A nanobody against a bacterial Peptidase A2 domain: substitutions at the interface

The target is the Peptidase A2 domain-containing protein from Poribacteria bacterium; the chain shown may be one domain of it.

Target sequence: MLTFRYSRGEYPPAPYITLEITPSGRRRKPIRRRAKLDTGASLTVIPDTLPGRWRIDSVGTATLRAYNGQKSRRPVYVVDVIIGSKRFQDVSVTVAPRRNILLGRDILNQLRITLDGPLQIIDIHDV

Starting nanobody, with both chains numbered sequentially from their first residue: QVQLQESGGGSVQPGGSLTLSCAASGYTFSALGMGWFRQAPGKENEGVAAINRSGGSTTYADSVKGRFTISRDNAKDTVYLRMNSLKPEDTAIYYCASGAGNGNLGGAWFYWGQGTQVTVSS

Backbone model:
């Protein structure tokens, strides 16, 4: 079990965790990034600066529906996500102009998570 | 236009076998994971099997473990579901789906097929 604190860097404070991320199929030292837990997001999104930092190309594109109903073609990259001892291999992600990762239901639905609002802590079980 | 087209459904006696196929077009097939889902009359959509983009990781619903096998051929843009030892409880419309899943049924699923009927009865 890992325990994290809500971030006070936004208001109201929001549930963030620290995770490691690396391009799939490459032998690279994973980097640490903060990730916002977002049950409203279906897809995990990484900062758009990471593919360039890793010197990786997209593996293709997919038509994705934004929450406002608009469809767009967005690049797809493949990463491994590491939370504690648990490794999520070959995660298909897209990119956005953001500093932190947005952790969507593609990952969240594979975790048992407790959000304790009064204590402003997050417990991730089985990691 | 993205299309997922299932085939191979039909009627079979209990204990029989079927293999479903799903042909994909209109997107980069190897960029996304694939899954099979099913819906029996009056029931909710149930995840059956999922496979990651490379085929190296798979997950199965407990009700089909040991009987069903998901596989994919990225050269043919096709995903398969081999179903052995079929039971009446397996009767449903089967749908293939494509999404950001990493071989897990709990992933995000963006594209869906039209469905193919599987009927298991004596």
């Amino acid at each position: 079990m890992l325990t994290f604190r809500y971030s006070r860097g936004e208001y109201p404070p929001a549930p963030y965790i620290t995770l490691e991320i690396t391009p799939s199929g490459r032998r690279r030292k994973p980097i640490r990034r903060r990730a916002k837990l977002d049950t409203g997001a279906s897809l995990t999104v990484i900062p758009d600066t990471l593919p360039g930092r890793w010197r990786i190309d997209s593996v293709g594109t997919a038509t994705l529906r934004a929450y406002n109903g608009q469809k767009s073609r967005r690049p797809v990259y493949v990463v491994d996500v590491i939370i504690g001892s648990k490794r999520f291999q070959d995660v298909s992600v897209t990119v956005a102009p953001r500093r932190n990762i947005l952790l969507g239901r593609d990952i969240l639905n594979q975790l048992r998570i407790t959000l304790d609002g009064p204590l402003q802590i997050i417990d991730i079980h089985d990691v | 236009q993205v299309q997922l087209q299932e085939s191979g459904g039909g009627s079979v006696q209990p204990g029989g076998s079927l293999t479903l196929s799903c042909a994909a077009s209109g997107y980069t097939f190897s960029a996304l994971g694939m899954g099979w889902f099913r819906q029996a009359p009056g029931k909710e959509n149930e995840g059956v099997a999922a496979i990651n983009r490379s085929g190296g990781s798979t997950t199965y619903a407990d009700s089909v473990k040991g009987r069903f096998t998901i596989s994919r051929d990225n050269a043919k843009d096709t995903v398969y579901l081999r179903m052995n030892s079929l039971k009446p409880e397996d009767t449903a419309i089967y749908y293939c789906a494509s999404g950001a899943g990493n071989g897990n049924l709990g992933g995000a699923w963006f594209y869906w097929g039209q469905g193919t009927q599987v009927t298991v009865s004596s």

Every structure and every binding outcome described here was computed, and none was measured in a laboratory.

1. The first candidate carried one substitution, Y27W, in CDR1 of the binder. In the starting design Y27 sat at the edge of the interface and only grazed the target's T61. The Y27W variant's predicted grip on the target was far looser than before, so the starting design remained the incumbent. The model found no dependable placement for the variant, leaving no new contacts to read. Tryptophan is bulkier than tyrosine, and the original loop arrangement may have had no room for it.

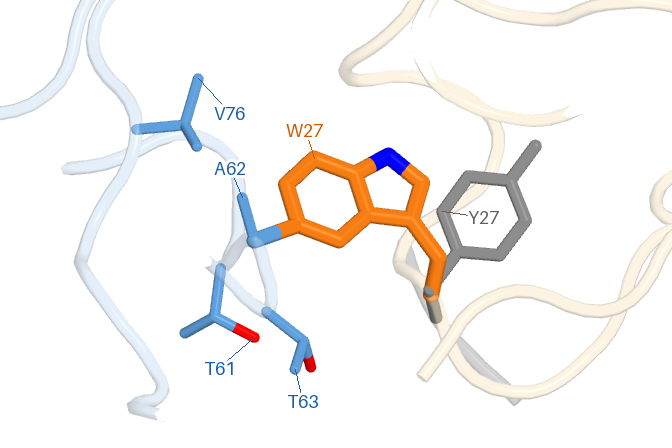
Y27W in CDR1, with the old side chain in gray, the new one in orange and the target's T61, A62, T63 and V76 in blue. Here and below, any dashes link polar atoms that lie close in one sampled model; some don't hold up in repeat predictions, and the text doesn't count them.

2. The next candidate combined T28I in CDR1, S54A in CDR2 and N102Q in CDR3. In the incumbent, T28 rested against the target's G60, S54 hydrogen-bonded to D90, and N102 touched V91 while hydrogen-bonding to Q110. Predicted call: the trio strongly reduced binding, and the incumbent stood. No reliable arrangement on the target emerged. S54A removes the hydroxyl that could bond to D90, which may have contributed, but the three changes arrived together and the blame cannot be divided.

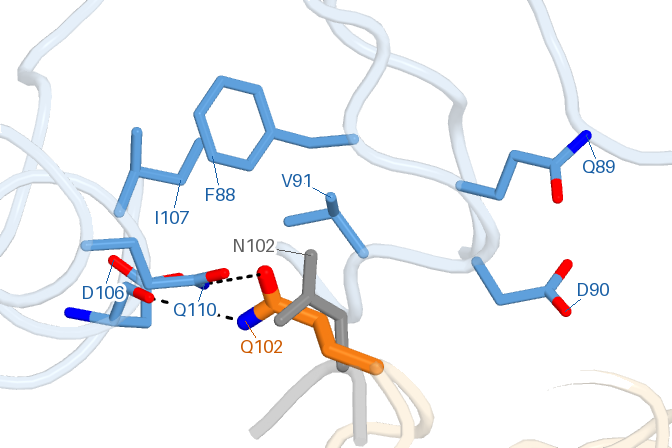
N102Q in CDR3, near the target's Q89, D90, V91 and Q110.

3. This candidate made two changes in CDR3, G101A and A108V. G101 had no lasting contact with the target, while A108 lay against S42. For the pair, the computed binding verdict was favorable, and the variant became the new incumbent. The whole pose shifted. A101 now touched V78 and D90, and its backbone hydrogen-bonded to S92; V108 reached L43 as well as S42. Elsewhere, the binder's R53 formed a salt bridge with D90, the backbone of G99 bonded to S92, and N102 and D90 bonded backbone to backbone. In exchange, T28 lost G60, A31 lost its backbone bond to S92, and N52 lost its bond to D90. The added apolar surface at 101 and 108 probably helped, though the two effects cannot be separated.

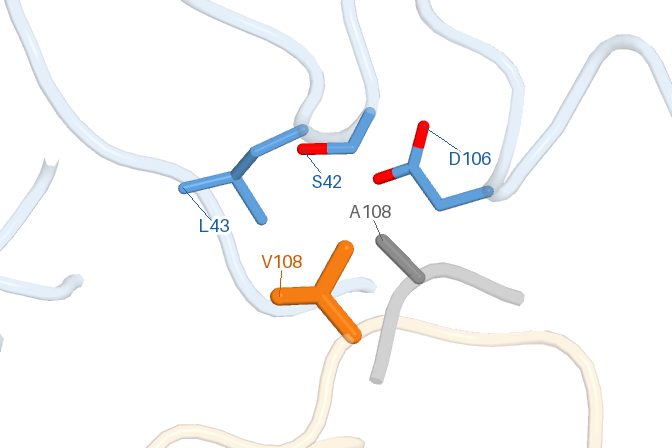
A108V in CDR3, beside the target's S42, L43 and D106.

4. The single substitution N102H came next. In the new incumbent, N102 lay against the target's D90, its side chain hydrogen-bonded to the backbone of Q89, and its own backbone bonded to that of D90. The N102H variant's grip on the target was predicted to be far looser than before, and the incumbent was kept. The histidine version never settled into a trustworthy position. Histidine's ring is larger than asparagine's compact amide and may not fit where the asparagine did.

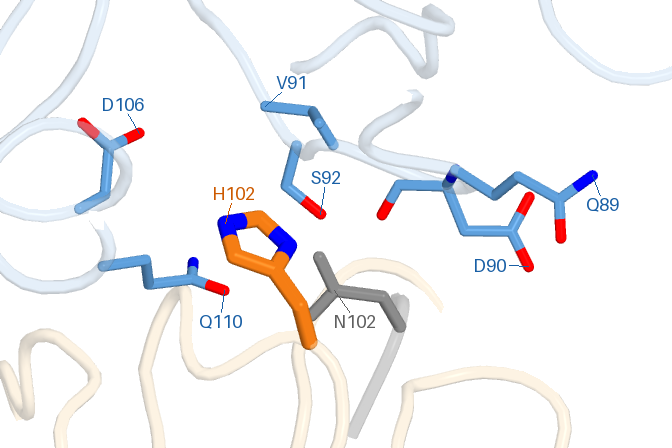
N102H in CDR3, with the target's Q89, D90, V91 and S92 among the residues drawn.

5. Two CDR3 positions changed here, N104R and V108Y. N104 had made only slight contact with the target's D106 and Q110, and V108 rested on S42 and L43. Predicted call: the pair did essentially nothing to binding, so the incumbent was retained. Contacts did increase: R104 hydrogen-bonded to Q110 and lay against it, Y108 extended to L64, and the binder's Y111 met A62. Larger side chains can find more to touch, yet the contacts alone do not explain why this brought no predicted gain.

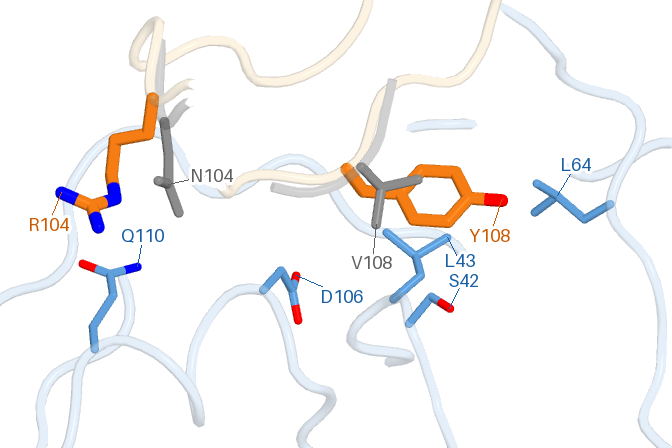
N104R and V108Y in CDR3, near the target's S42, L43, L64 and Q110.

6. A101V was then tried alone. A101, in CDR3, touched the target's V78 and D90, and its backbone hydrogen-bonded to S92. The computed binding verdict on A101V was strongly unfavorable, and the incumbent held its place. No convincing bound arrangement was found for the valine version. Valine is also apolar, so polarity is an unlikely culprit; its extra bulk may simply be too much for a spot that suits alanine.

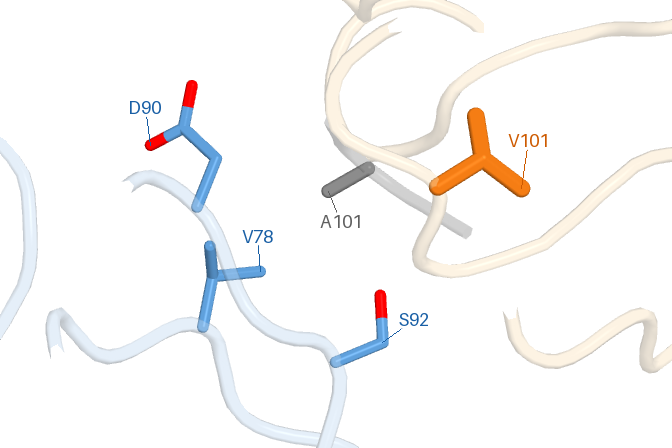
A101V laid onto the earlier design's pose, with the target's V78, D90 and S92.

7. This candidate joined L32Y in CDR1 to N104H and G107Q in CDR3. L32 lightly touched the target's V59, V76 and S92, N104 skimmed D106 and Q110, and G107 skimmed D106. The triple variant's predicted grip on the target was looser than before, a plain loss rather than a large one, and it was not carried forward. Y32 did gain a side-chain hydrogen bond to the backbone of T61, but H104 made only faint contact with Q110 and Q107 held nothing steadily. Elsewhere, G99 lost its backbone bond to S92, and F110 lost L43 and V76. The lost apolar contact of F110 may have outweighed the new bond, though no single substitution can be held responsible.

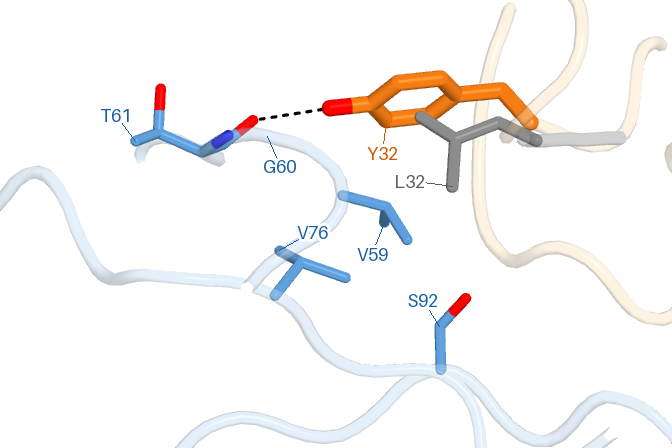
L32Y in CDR1, near the target's V59, T61, V76 and S92.

8. Three substitutions came together here: T28L and A31G in CDR1, and Y111Q in CDR3. T28 scarcely met the target's V59, A31 lay against that same V59, and the side chain of Y111 hydrogen-bonded to the backbone of T61. Predicted call: the combination greatly reduced binding, leaving the incumbent in place. The variant had no well-defined position on the target. A31G discards the methyl group that met V59, and Y111Q discards an aromatic ring; either could have hurt, but the candidate does not show which did.

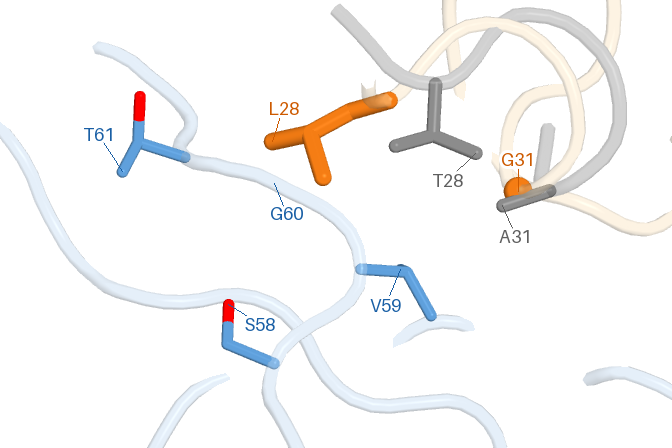
T28L and A31G in CDR1, beside the target's S58, V59, G60 and T61.

9. This candidate brought together Y27W in CDR1 with N104Y and Y111F in CDR3. In the incumbent, Y27 had no lasting target contact, N104 only skimmed D106 and Q110, and Y111 used its side chain to hydrogen-bond to the backbone of T61. The computed binding verdict on the trio was favorable, and it became the incumbent. W27 now spread over the target's V59, G60, T61 and V76, Y104 lay against Q110, and F111 exchanged its bond to T61 for contact with A62. More aromatic surface against this partly apolar area is a likely benefit. Y27W had fared badly alone in the starting design, so its value seems to depend on the surrounding residues, and the credit here belongs to the group.

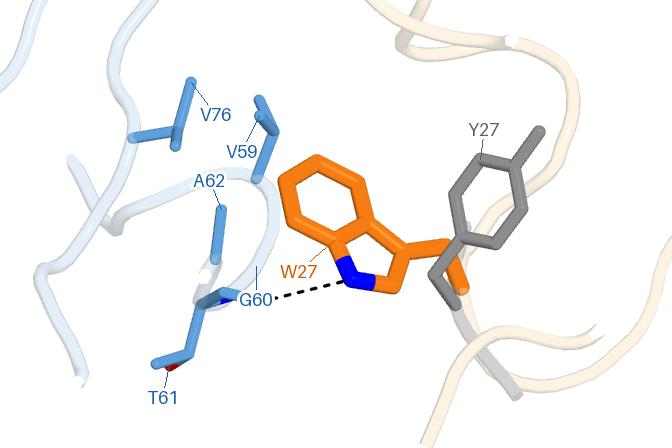
Y27W in CDR1, with the target's V59, G60, T61, A62 and V76.

10. L32D, a single change in CDR1, followed. L32 made only light contact with the target's V59 and S92. The L32D variant's grip on the target was predicted to be much looser than before, and the incumbent survived. No stable placement could be assigned to it. Aspartate brings a negative charge to a position next to apolar V59, where burying charge would be costly; that is a plausible reason for so large a drop from a residue with such modest contacts.

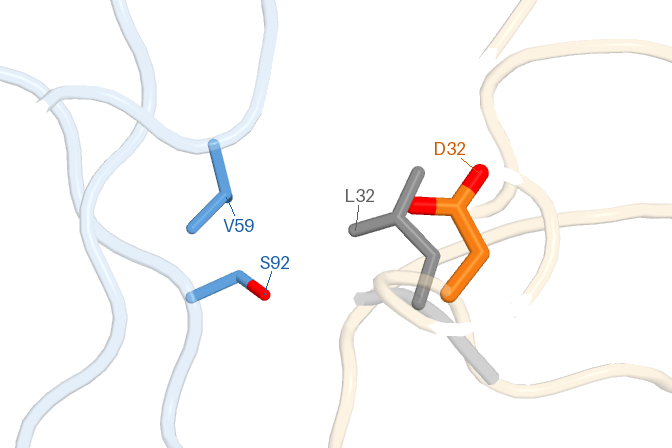
L32D in CDR1, near the target's V59 and S92.

11. Next came Y104L, alone, in CDR3. Y104 lay against the target's Q110. Predicted call: the substitution sharply reduced binding, and the incumbent was unchanged. The model gave no credible bound position for the leucine version. Leucine lacks any polar group to offer near Q110, unlike the asparagine, arginine, histidine and tyrosine modelled at this position. That may matter, although the one contact lost seems too small to account for the whole drop.

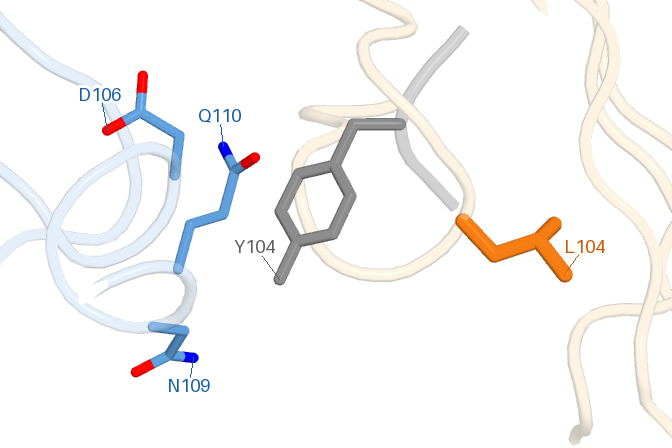
Y104L laid onto the earlier design's pose, beside the target's D106, N109 and Q110.

12. A100P altered one residue of CDR3. A100 had just a slight brush with the target's S92. The computed binding verdict on A100P was favorable, and this variant became the incumbent. P100 itself touched S92 no more than alanine had. The visible change was at its neighbor N102, whose side chain gained hydrogen bonds to the backbone of both Q89 and D90. Proline restricts backbone motion, so it may hold the loop in a shape that helps N102, an indirect effect rather than a new contact of its own.

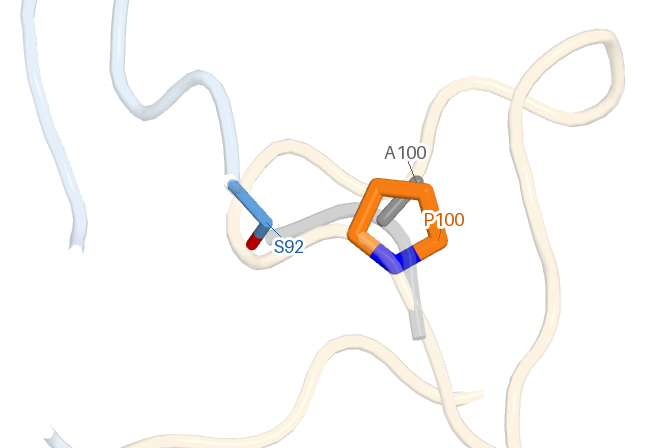
A100P in CDR3, next to the target's S92.

13. This candidate paired N102Y with F110L, both in CDR3. N102 held the backbone of the target's Q89 and D90 through its side chain, bonded backbone to backbone with D90, and lay against D90. F110 covered L43, A62, L64, V76 and S92. The paired variant's predicted grip on the target was far looser than before, and the incumbent continued. No dependable pose was obtained. Tyrosine cannot offer asparagine's amide and is much larger, while leucine gives up an aromatic ring; the two losses cannot be weighed separately.

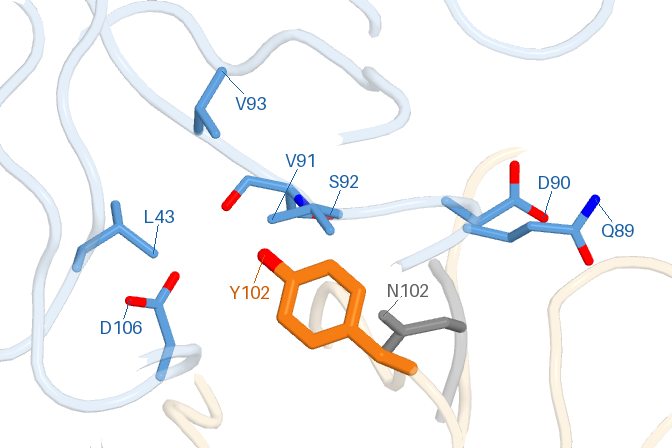
N102Y laid onto the earlier design's pose, with the target's Q89, D90, V91 and S92 among the residues drawn.

14. W27F in CDR1 was combined with R53I in CDR2. W27 spread over the target's V59, G60, T61 and V76 and hydrogen-bonded through its side chain to the backbone of T61. R53 touched V78 and formed a salt bridge with D90. Predicted call: the pair severely reduced binding, so neither substitution was adopted. Neither F27 nor I53 kept a lasting contact with the target. Phenylalanine has no side-chain group for the hydrogen bond, and isoleucine has no charge for the salt bridge, so both changes could plausibly have contributed.

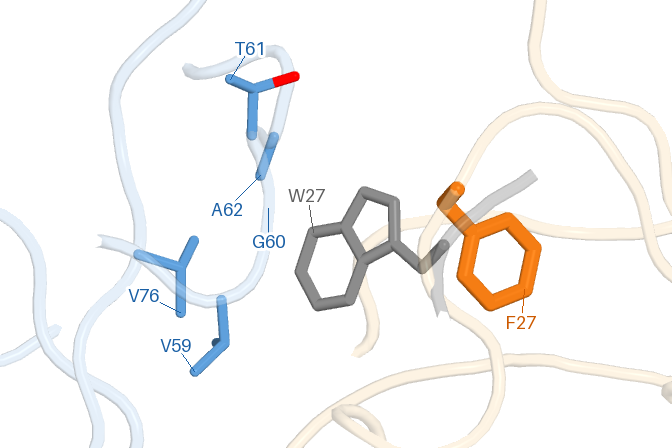
W27F in CDR1, with the target's V59, G60, T61, A62 and V76.

15. Two CDR3 substitutions were made here, G99Q and A101R. G99 only touched the edge of the target's S92, while A101 met V78 and D90 and bonded to S92 through its backbone. The computed binding verdict on the pair was strongly unfavorable, and the incumbent was kept. The variant could not be placed with any assurance. Both changes put long side chains where small residues had been, so crowding is a reasonable inference, even though arginine's positive charge might have been expected to suit nearby D90.

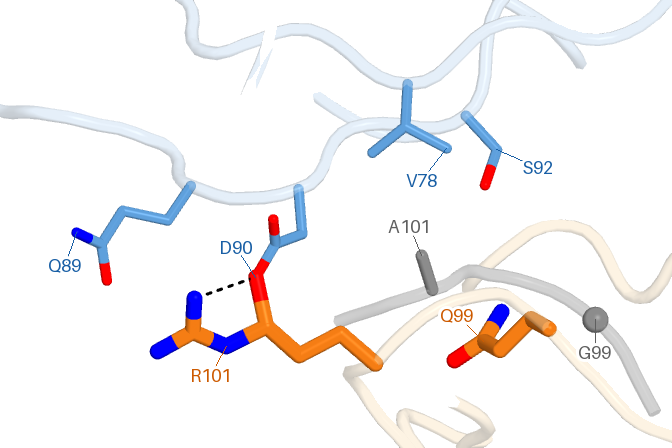
G99Q and A101R in CDR3, near the target's V78, Q89, D90 and S92.

16. W27Y, A101G and V108A together restored the starting residues at three positions. W27 covered V59, G60, T61 and V76 and bonded to the backbone of T61; A101 met V78 and D90, with a backbone bond to S92; V108 rested on S42 and L43. The triple variant's grip on the target was predicted to be far looser than before, and the incumbent remained. It had no clear bound arrangement. All three changes trim side chains that touched the target, so lost contact surface is a fair inference, with no way to rank the three.

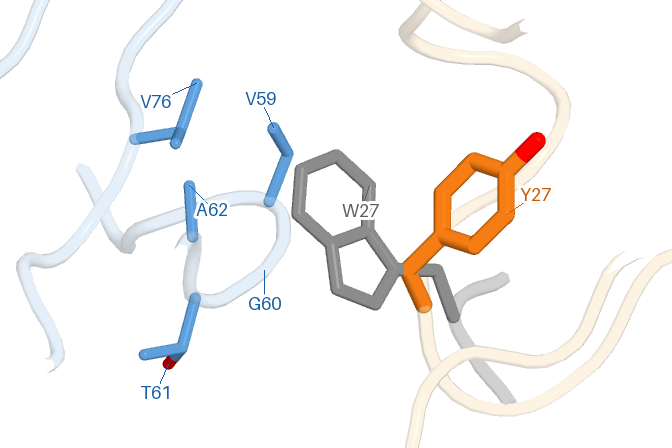
W27Y in CDR1, beside the target's V59, G60, T61, A62 and V76.

17. This candidate contained A31S in CDR1, R53E in CDR2 and F110L in CDR3. A31 lay against the target's V59, R53 touched V78 and paired with D90, and F110 covered L43, A62, L64, V76 and S92. Predicted call: the trio greatly reduced binding, and the incumbent stood. Again, no bound position could be trusted. R53E replaces a positive charge with a negative one facing the acidic D90, so repulsion is a likely contributor, but the other two changes may have added to the loss.

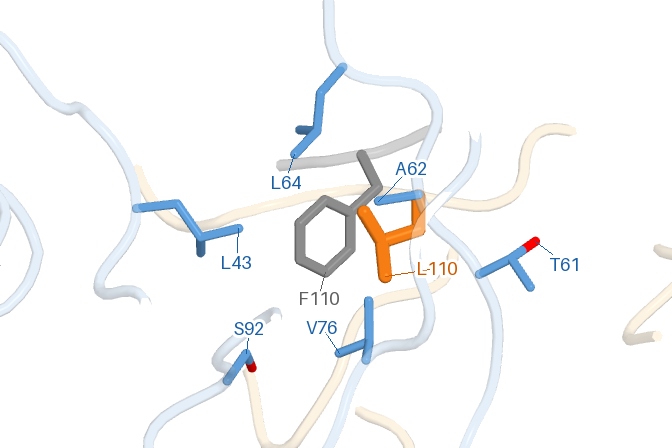
F110L in CDR3, with the target's L43, A62, L64, V76 and S92 among the residues drawn.

The overall best was therefore the A100P candidate, which also carries Y27W, G101A, N104Y, A108V and Y111F. It is predicted to bind far better than the starting design.

Final nanobody sequence: QVQLQESGGGSVQPGGSLTLSCAASGWTFSALGMGWFRQAPGKENEGVAAINRSGGSTTYADSVKGRFTISRDNAKDTVYLRMNSLKPEDTAIYYCASGPANGYLGGVWFFWGQGTQVTVSS

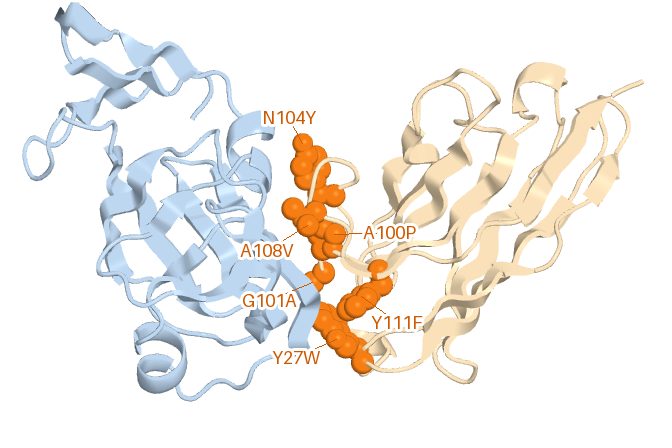
The whole final complex, with the target in pale blue, the binder in pale orange and the side chains that differ from the start as orange spheres.

What the predictions favor is a binder that meets three neighboring features of this target. The first is the acidic, polar stretch around Q89, D90 and S92. Here N102 looks most demanding: histidine failed alone, and glutamine and tyrosine failed in combinations, so a compact amide is the safest choice. Position 101 favors alanine; valine alone was too much, and glycine and arginine did poorly in company. R53 supplies a positive charge for D90, and both replacements lacking that charge sat in losing groups. Proline at 100 helped on its own, apparently by supporting N102.

The second is the apolar patch of L43, A62, L64 and V76. It appears to want the aromatic ring of F110, since leucine appeared there only in losing combinations. V108 adds modest apolar contact, while F111 meets A62. The third is the area around V59, G60 and T61, where a broad tryptophan at 27 seems useful once the rest of the interface accommodates it, but not in the starting design. Nearby, L32 should stay apolar, and aspartate there is best avoided.

At the far edge, near Q110, position 104 tolerated several polar residues but not leucine, and tyrosine belonged to a winning group. In general, the predictions warn against bulk at 101, negative charge facing D90 or V59, and the loss of aromatic rings over the apolar patch. Where substitutions were tried only together, these lessons remain provisional.